Shaping an antibody Fv against a LysR-type protein

How does an antibody grip a surface where greasy side chains lie among arginines, a lysine and exposed backbone? It has to cover the hydrophobic patches without stranding the polar groups beside them. That is the problem posed by this site on an HTH lysR-type domain-containing protein from Kozakia baliensis, of which the sequence here may be just one domain. Every verdict on binding comes from a computed assessment of the interface, and the structures too are predicted rather than measured.

Target: MDTRRLAAFIKVVDVGSVTRAASLLHIAQPALSQQMVALEGEFRQKLLIRSPRGVSLTPAGRALYHHAHIMLRQEAEARRSVSQPGLVVSGEVCVGLAPSSSATSLALPLLRKVRVSGVRTYGTKKVH

Starting design: VH: QVQLVQSGAEVKKPGASVKVSCKASGYDFLLSPMHWVRQAPGQGLEWIGKIFPDLGYTHFNQKFEDRATLTVDRSTSTVYMELSSLRSEDTAVYYCAKQEYTALYYWGQGTTVTVSS VL: DIQMTQSPSSLSASVGDRVTITCRTSGNIGNNLAWYQQKPGKAPKLLIYNVNSLADAVPSRFSGSGSGTDYTLTISSLQPEDFATYYCQHRDFRTFTFGGGTKVEIK

Predicted structure:
Amino acid sequence: MDTRRLAAFIKVVDVGSVTRAASLLHIAQPALSQQMVALEGEFRQKLLIRSPRGVSLTPAGRALYHHAHIMLRQEAEARRSVSQPGLVVSGEVCVGLAPSSSATSLALPLLRKVRVSGVRTYGTKKVH
Amino acid sequence: QVQLVQSGAEVKKPGASVKVSCKASGYDFLLSPMHWVRQAPGQGLEWIGKIFPDLGYTHFNQKFEDRATLTVDRSTSTVYMELSSLRSEDTAVYYCAKQEYTALYYWGQGTTVTVSS
Amino acid sequence: DIQMTQSPSSLSASVGDRVTITCRTSGNIGNNLAWYQQKPGKAPKLLIYNVNSLADAVPSRFSGSGSGTDYTLTISSLQPEDFATYYCQHRDFRTFTFGGGTKVEIK
């Protein structure tokens, strides 16, 4: 599952036109149309109904639209968590990571109620 | 749970500007267009415009195109609607609304703007 | 731009009545039509999108139909909580447009 295709799919649906969405995204319309066909091929389902009035969703497309929003929100959260490791407390806590990540993988001992506990946890946990 | 929380009521004089905020939570702010809709007392709903927060791209009702501005602050997941050159007929409740698919599924609580002459 | 004409502008009905509200458009809008309910002092609430698809948690007594330029919202058995104003709405890729509204009053 390519999350970039899911984002393009959401844009096509929200705009209501492959041509207009391609213009907004600054990509060629045949390329965006091919991405929609590829997504339909992956699920072996029609997702879009195309007409002179624009595009709408099949029942399978409506289901994917719902899950695409959830998945992309989780992807954004994961990227944010990786950029600020340890910032988990509200939460994440950032402990000032350097590029050499291996030495810092256990850098959270001070805030490690994690090892025991409960809810919060930690770390890595929401990695999360 | 999608929530849209708007700024508080405003009282303005004719000729002034007003800036209403809409803070979004519970979804990825960048993925969905945010709309603004107003309703004058005793009147129907009137669409003002929309913004795609990831691109900054906007579309407006032609009636407002020269007076309305939509901006975003991505760090706070907030959309701002500014209406300039206010007149008494701009007195209304202003709503932000999140688009989902073809319709406006989630709405803010509304912000009353009063333009008193 | 597509113009939207709702009728009637208001109506009075009794609990249990079947209520029908129409929305006519100046051009063919296909499936790009939604219906909203608004109670006094509240934000609008989506009832129906895409002509005939119920939004989440909307009672099944609400239904939508229509095509081309003529669209209908039906409440099969009016309940006291259905006292509200109803709006149709059309969109294209640029703009959203609301109908003028229909106020439903309980007799």
């Amino acid at each position: 599952m390519d999350t970039r295709r899911l984002a393009a799919f959401i844009k096509v649906v929200d705009v209501g036109s492959v041509t207009r969405a391609a213009s907004l995204l600054h990509i060629a319309q045949p390329a965006l149309s091919q991405q929609m066909v590829a997504l339909e091929g992956e699920f072996r389902q029609k997702l879009l109904i195309r007409s002179p009035r624009g595009v709408s969703l099949t029942p399978a497309g409506r289901a994917l639209y719902h899950h695409a929003h959830i998945m992309l929100r989780q992807e954004a959260e994961a990227r944010r968590s990786v950029s600020q490791p340890g910032l988990v407390v509200s939460g994440e806590v950032c402990v000032g990571l350097a590029p050499s990540s291996s030495a810092t993988s256990l850098a959270l001992p001070l805030l490690r109620k994690v090892r025991v506990s409960g809810v919060r946890t930690y770390g890595t946990k929401k990695v999360h | 749970q999608v929530q849209l929380v708007q700024s508080g009521a405003e009282v303005k004089k004719p000729g002034a500007s007003v800036k209403v905020s809409c803070k979004a939570s519970g979804y990825d702010f960048l993925l969905s267009p945010m709309h603004w809709v107003r309703q004058a007392p005793g009147q129907g709903l009137e669409w003002i415009g929309k913004i795609f927060p990831d691109l900054g791209y906007t579309h407006f009702n032609q009636k407002f195109e020269d007076r309305a501005t939509l901006t975003v602050d991505r760090s706070t997941s907030t959309v701002y609607m500014e209406l300039s050159s206010l007149r008494s007929e701009d007195t209304a409740v202003y709503y932000c609304a999140k688009q989902e698919y073809t319709a406006l599924y989630y709405w803010g609580q509304g912000t009353t703007v009063t333009v008193s002459s | 731009d597509i113009q939207m004409t709702q009728s009637p502008s208001s109506l009075s009905a009794s609990v249990g009545d079947r209520v029908t509200i129409t929305c006519r458009t100046s051009g063919n809008i296909g499936n790009n039509l939604a219906w909203y309910q608004q109670k006094p002092g509240k934000a609008p609430k989506l009832l129906i999108y895409n002509v005939n698809s119920l939004a989440d948690a909307v009672p099944s007594r609400f239904s939508g139909s229509g095509s081309g330029t003529d669209y209908t919202l039906t409440i099969s058995s009016l309940q006291p909580e259905d006292f509200a104003t109803y709006y149709c709405q059309h969109r294209d890729f640029r703009t959203f447009t609301f109908g003028g509204g229909t106020k439903v009053e309980i007799k």

Numbering runs sequentially along each chain. Antibody residues are marked VH or VL, and unmarked residues belong to the target. Each mutant is built on, and compared with, the best design so far, called the working design.

1. What happens with VH Gly26→Ala/VH Asp54→Asn/VL Asn32→Tyr? The mutant comes out far behind in the prediction and is dropped. In CDR-H1, the backbone hydrogen bond from VH 26 to Arg73 disappears. In CDR-H2, the salt bridge from VH 54 to Lys11 becomes a hydrogen bond without charge pairing. The CDR-L1 tyrosine only brushes the stretch from Arg53 to Val55, and Gly16. With three mutations and a shifted pose, the blame cannot be assigned.

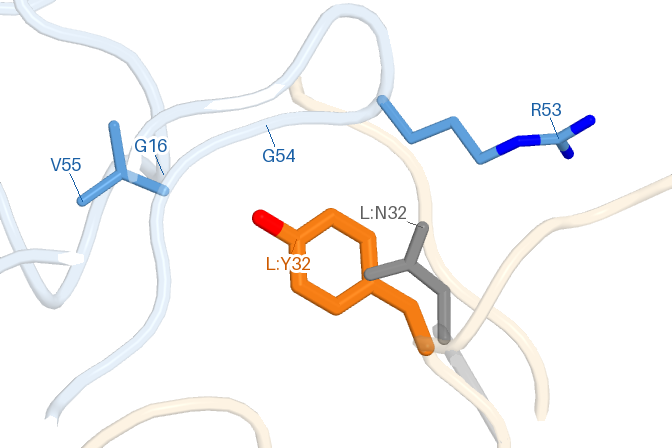
VL Asn32→Tyr near target Gly16 and Arg53 to Val55, with the old side chain gray, the new one orange and the target blue. Here and below, any dashes link polar atoms that lie close in one sampled model; some don't hold up in repeat predictions, and the text doesn't count them.

2. How does VH Leu55→Asp fare in CDR-H2? It ranks far worse. The leucine rests against Leu24, whereas the aspartate forms a salt bridge with Lys11. The pose moves, and VH Phe52 also leaves Leu24. Since VH Asp54 already pairs with that lysine, a second acid probably offers too little to repay the lost hydrophobic cover.

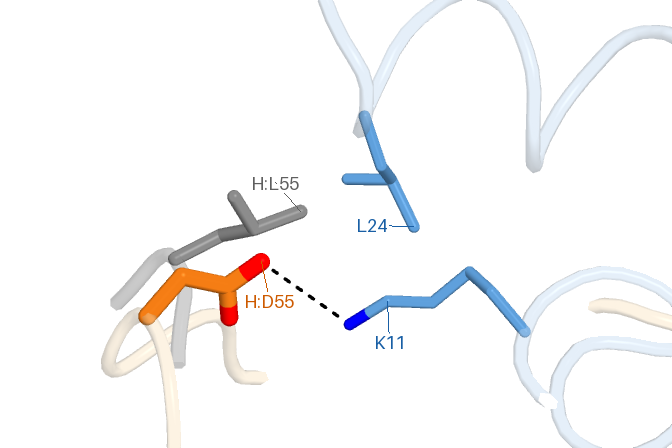
VH Leu55→Asp with target Lys11 and Leu24.

3. What does VH Glu100→Gly do in CDR-H3? It is predicted to diminish binding sharply. The glutamate pairs with Arg62 and lies against Tyr65, but the mutant cannot be placed reliably on the target. Glycine removes the side chain and loosens the backbone, and either could unsettle the loop.

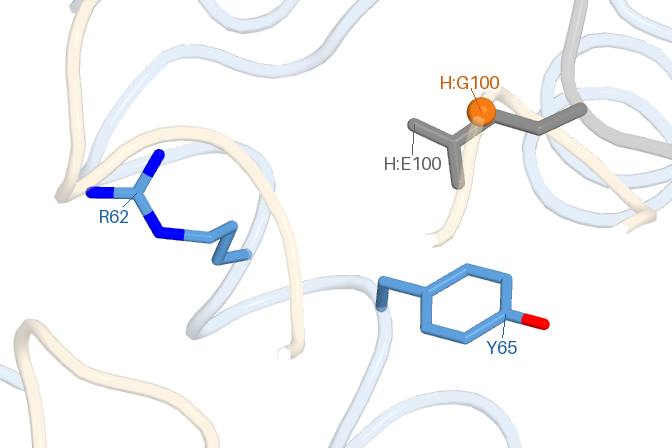
VH Glu100→Gly with target Arg62 and Tyr65.

4. And VL Asn32→Glu, in CDR-L1? This mutant falls far behind in the prediction. The asparagine grazes Arg53, while the glutamate grazes Val55 and finds no charged partner. As the pose shifts, VH Glu100 loses its salt bridge and VL Asn28 comes off Arg53. Such faint local contacts hardly explain so large a drop.

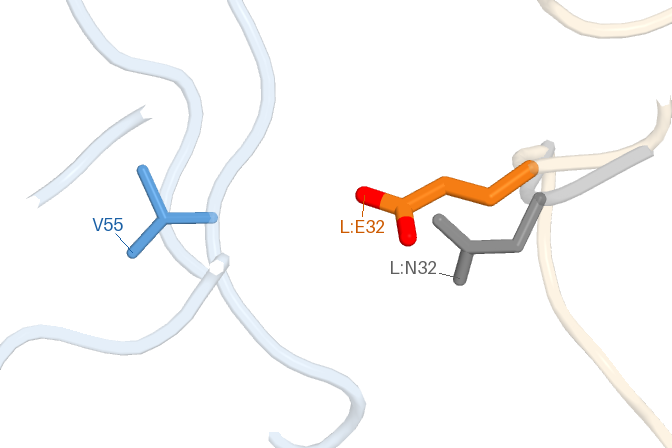
VL Asn32→Glu beside target Val55.

5. What follows from VH Tyr101→Phe in CDR-H3? The ranking is far worse. The tyrosine nestles among Val13, Ser56, Leu57, Arg62 and Tyr65, hydrogen-bonding to the backbone of Leu57 and, through its own backbone, to Tyr65. Phenylalanine still lies against Leu57, Arg62 and Tyr65, and reaches His66, but both bonds go. The hydroxyl probably fixes the ring in place.

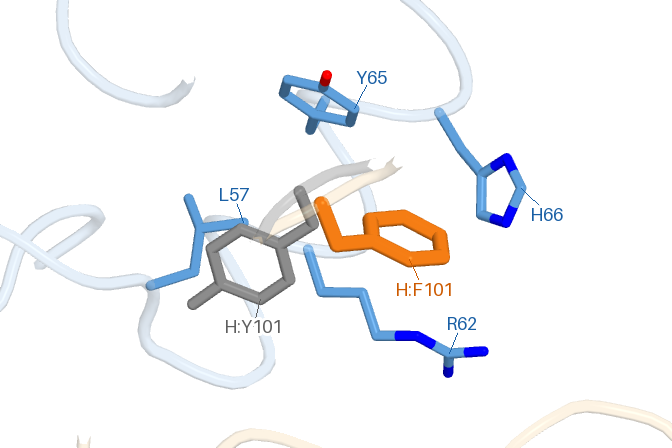
VH Tyr101→Phe with target Leu57, Arg62, Tyr65 and His66.

6. How is binding affected by VH Leu31→Val in CDR-H1? The prediction puts it far behind. The leucine meets Leu72 on a target helix, and with valine no dependable binding mode emerges. Valine is also hydrophobic, but shorter and branched nearer the backbone, so reach and shape seem to matter here.

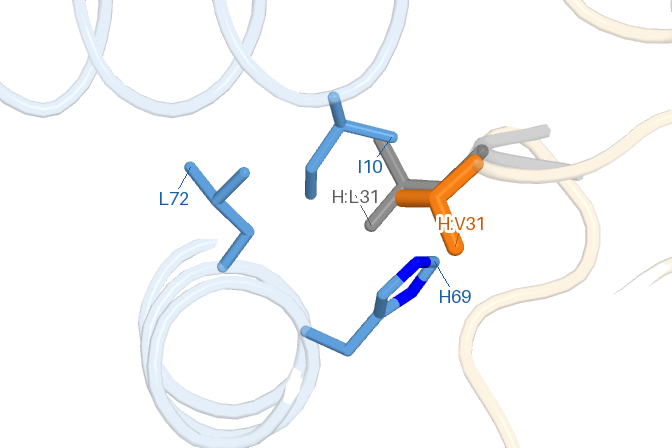
VH Leu31→Val with target Ile10, His69 and Leu72.

7. What about VH Asp28→Phe, in the same loop? It comes out ahead in the prediction and becomes the working design. The aspartate leans on Arg73 without forming a salt bridge. The phenylalanine spans Leu72, Arg73 and Ala76, and in the adjusted pose VL Arg91 gains a hydrogen bond to the Val15 backbone. A ring likely suits this helix face because even arginine has a hydrocarbon stem to cover.

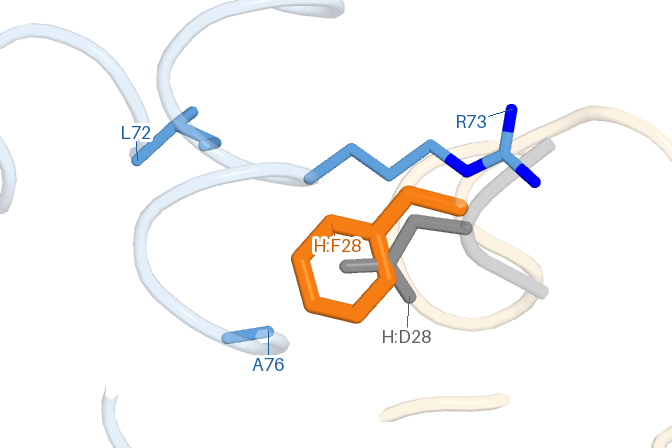
VH Asp28→Phe with target Leu72, Arg73 and Ala76.

8. Where does VH Tyr101→Asn leave the design? It ranks far worse. Asparagine still touches Leu57 and keeps the main-chain bond to Tyr65, but gives up the hydrogen bond to Leu57 and the packing against Val13, Ser56 and Tyr65. A small polar group apparently cannot both fill this space and reach the backbone partner.

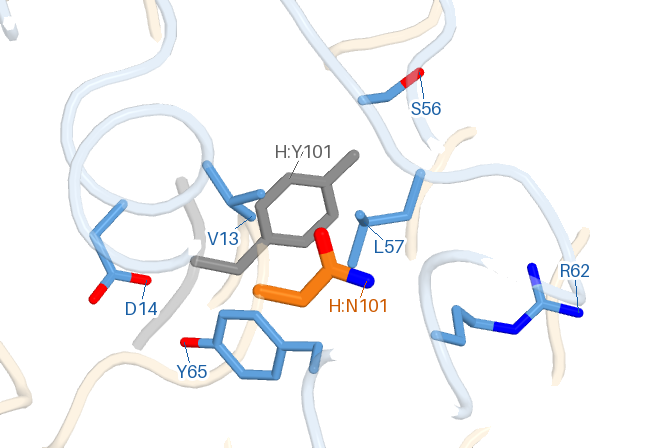
VH Tyr101→Asn with target Val13, Asp14, Ser56, Leu57, Arg62 and Tyr65.

9. How does VH Tyr101→Phe behave with VH Phe28 present? Again, predicted binding is greatly diminished. The ring contacts Leu57, Arg62 and Tyr65, yet lacks both of the tyrosine's hydrogen bonds and leaves Val13 and Ser56. Similar losses on two backgrounds strengthen the case for the hydroxyl.

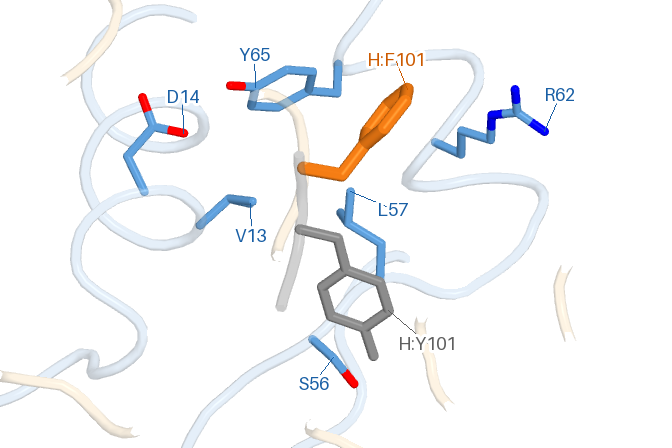
VH Tyr101→Phe among target Val13, Asp14, Ser56, Leu57, Arg62 and Tyr65.

10. What comes of VH Tyr57→Ala/VH Tyr101→Phe/VL Phe93→Leu? The mutant lands far behind in the prediction. In CDR-H2, alanine scarcely reaches Leu24 and loses the tyrosine's hydrogen bond to His26. VH Phe101 again lacks the bond to Leu57. In CDR-L3, leucine only skims Val15 and Arg20, where phenylalanine sits firmly. The VH 101 mutation is costly alone, so the other two cannot be judged.

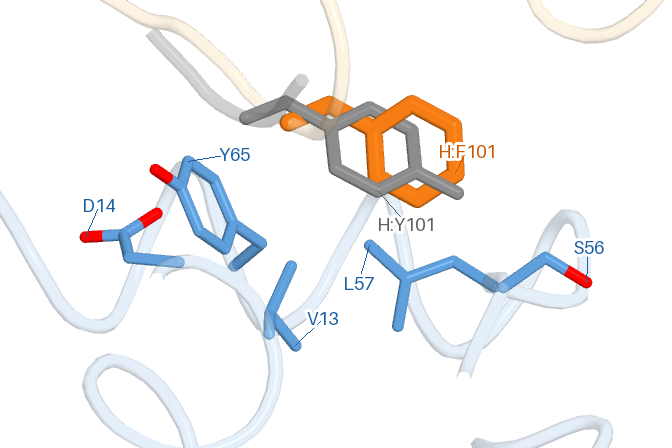
VH Tyr101→Phe with target Val13, Asp14, Ser56, Leu57 and Tyr65.

11. What is the effect of VH Glu100→Tyr? It is predicted to boost binding, and it joins the working design. By now the glutamate has no salt bridge and only slight contact with Tyr65. The tyrosine settles against Tyr65 and His69, while VH Leu31 reaches Ile10 and VL Asn32 hydrogen-bonds to the Arg53 backbone. Set beside the glycine result, this suggests that the position benefits from bulk and need not carry a charge.

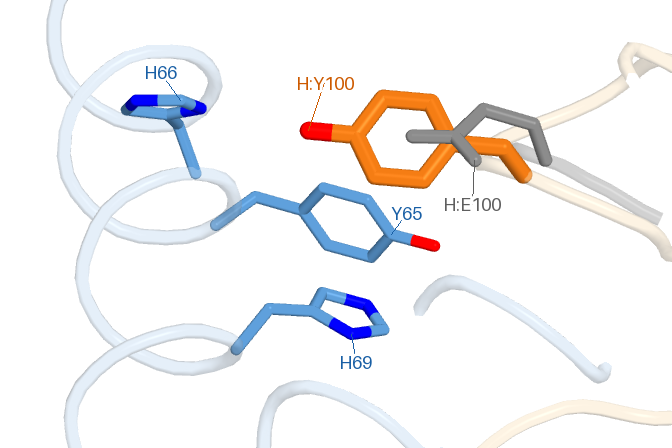
VH Glu100→Tyr with target Tyr65, His66 and His69.

12. How does VH Gly26→Trp/Tyr27→Glu/Tyr57→Phe compare? It ranks worse. The tryptophan contacts Ala76 and Arg80 but forfeits the backbone bond to Arg73. The glutamate lies against Arg73, which the old tyrosine only brushes, and VH Phe57 keeps Leu24 without the bond to His26. Meanwhile VH Phe28 slips off Leu72 and Ala76, and VH Leu31 off Ile10. The new contacts may displace better ones, though no mutation is isolated.

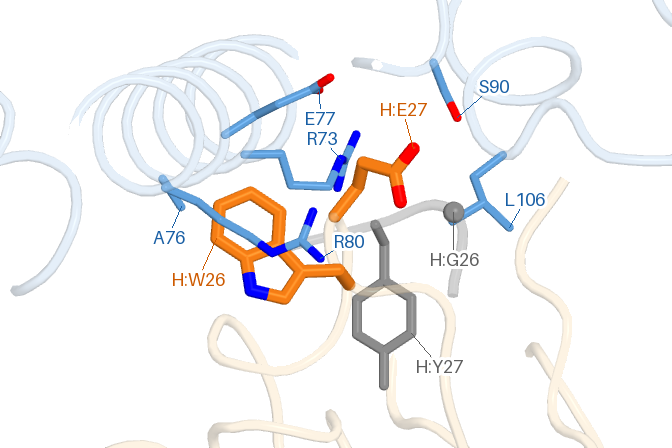
VH Gly26→Trp/Tyr27→Glu near target Arg73, Ala76, Glu77 and Arg80.

13. Does VH His59→Leu, in CDR-H2, change the ranking? It stays about level, and the mutation is not kept. Neither side chain holds a lasting contact with the target. VH Tyr57 loses its hydrogen bond to His26, which suggests that this bond contributes little.

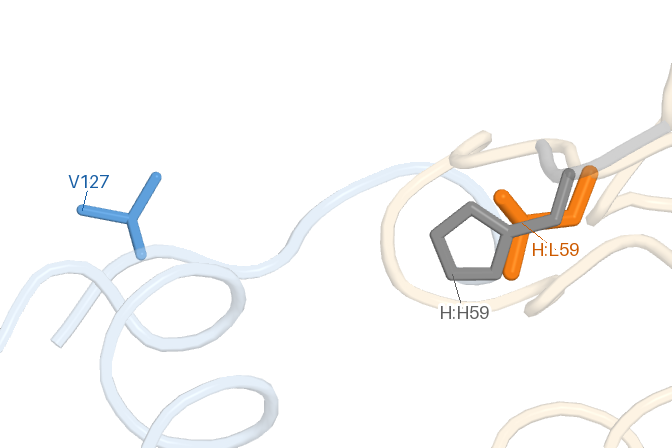
VH His59→Leu with target Val127.

14. What of its neighbour, VH Thr58→Val? The prediction is essentially unchanged, so the threonine stays. The pose shifts, but neither residue engages the target steadily. Exchanging a hydroxyl for a methyl seems to matter little without a partner.

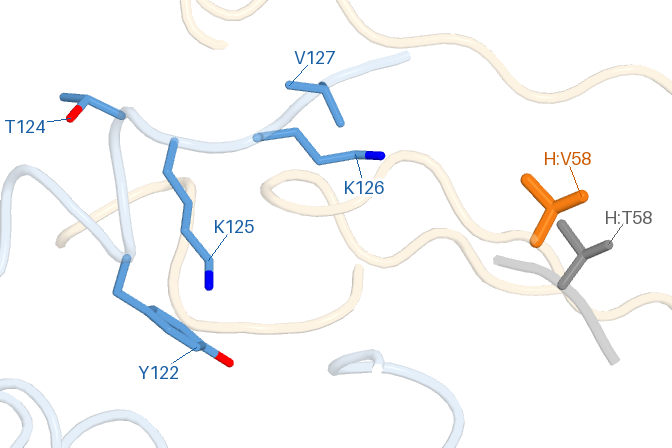
VH Thr58→Val with target Tyr122 and Thr124 to Val127.

15. What does VL Gly30→Ile/Phe93→Arg/Arg94→Glu bring? It ranks better and becomes the working design. In CDR-L1, where glycine only skims Arg53, isoleucine lies along Gly54, Val55 and Ser56, with a backbone hydrogen bond to Ser56. In CDR-L3, VL 93 moves from Arg20 to hydrogen-bond with the backbones of Pro52 and Arg53, despite the like charge of Arg53. VL 94, previously without a steady partner, now covers Val15 and forms a salt bridge with Arg20. Each plausibly helps, but the credit belongs to the set.

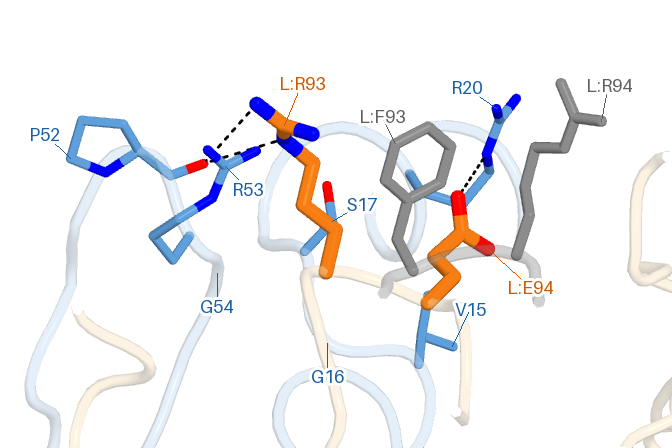
VL Phe93→Arg/Arg94→Glu with target Val15 to Ser17, Arg20 and Pro52 to Gly54.

16. What results from VH Tyr101→Lys/VL Arg91→Gln/VL Glu94→His? The mutant comes out far behind in the prediction, with no trustworthy pose. It gives up the tyrosine anchor, the arginine that bonds to the backbones of Val13, Asp14 and Val55, and the acid paired with Arg20. Earlier replacements of VH Tyr101 suggest that its loss could suffice, but the shares are unknown.

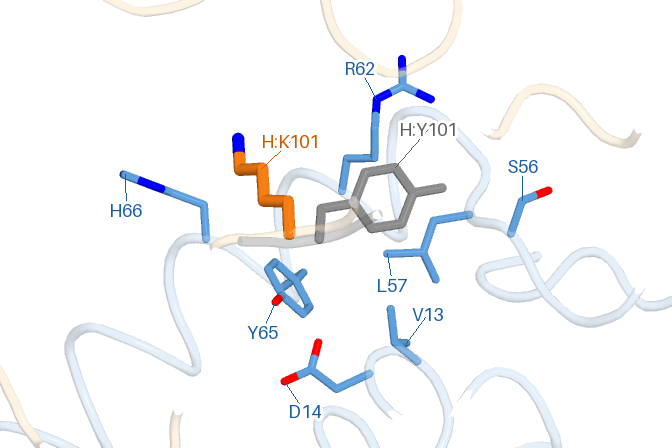
VH Tyr101→Lys with target Val13, Asp14, Ser56, Leu57, Arg62, Tyr65 and His66.

17. How does VL Asn28→Gly, in CDR-L1, turn out? It ranks about the same and is not adopted. Both residues merely graze Arg53, although VL Ile30 now leans on that arginine. The asparagine side chain appears dispensable in this pose.

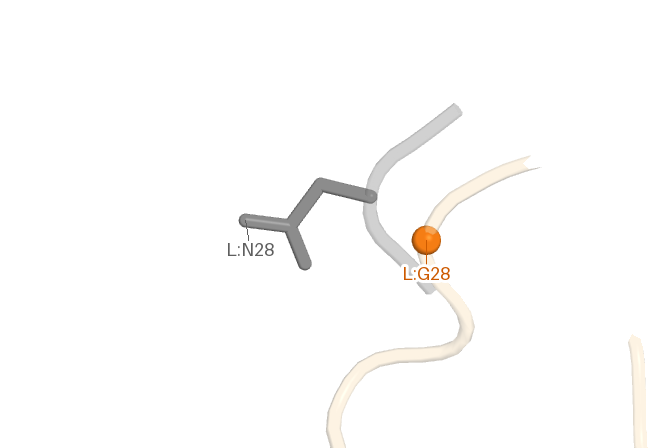
Close-up of VL Asn28→Gly, with no target residue near enough to be drawn.

The best design overall is the mutant from step 15, carrying VH Asp28→Phe/Glu100→Tyr and VL Gly30→Ile/Phe93→Arg/Arg94→Glu. It ranks far better than the start, and its interface is predicted with confidence.

Final design: VH: QVQLVQSGAEVKKPGASVKVSCKASGYFFLLSPMHWVRQAPGQGLEWIGKIFPDLGYTHFNQKFEDRATLTVDRSTSTVYMELSSLRSEDTAVYYCAKQYYTALYYWGQGTTVTVSS VL: DIQMTQSPSSLSASVGDRVTITCRTSGNIINNLAWYQQKPGKAPKLLIYNVNSLADAVPSRFSGSGSGTDYTLTISSLQPEDFATYYCQHRDRETFTFGGGTKVEIK

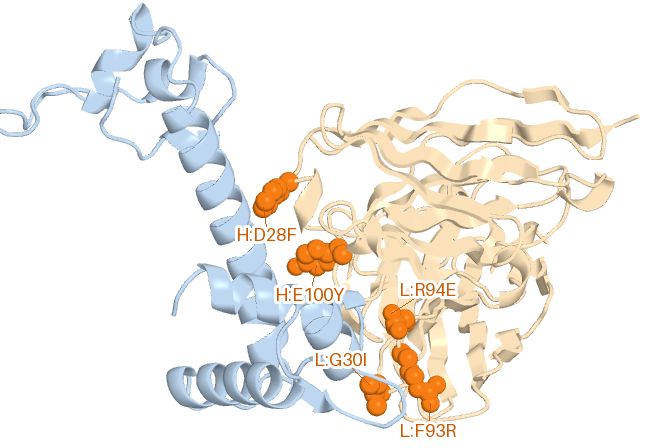
The whole final complex, with the target pale blue, the binder pale orange and side chains that differ from the start as orange spheres.

So what does this target want? The predictions favor tyrosine at VH 101, its ring among Val13, Leu57, Arg62 and Tyr65 and its hydroxyl bonded to the Leu57 backbone. They favor aromatic rings at VH 28, over Leu72, Arg73 and Ala76, and at VH 100, against Tyr65. Leucine suits VH 31 beside Leu72 and VH 55 beside Leu24.

Around this core, the favored design pairs VH Asp54 with Lys11 and offers VL Arg91 to exposed target backbone, though neither is tested alone. VL Ile30, VL Arg93 and VL Glu94 are favored as a group, engaging the stretch from Pro52 to Ser56 and the charge of Arg20.

The predictions argue against phenylalanine or asparagine at VH 101, valine at VH 31 and glycine at VH 100. They also discourage adding acids simply because the site is rich in positive charge, as VH Asp55 and VL Glu32 show. Here an acid appears most useful when it has a partner of its own and costs no hydrophobic contact.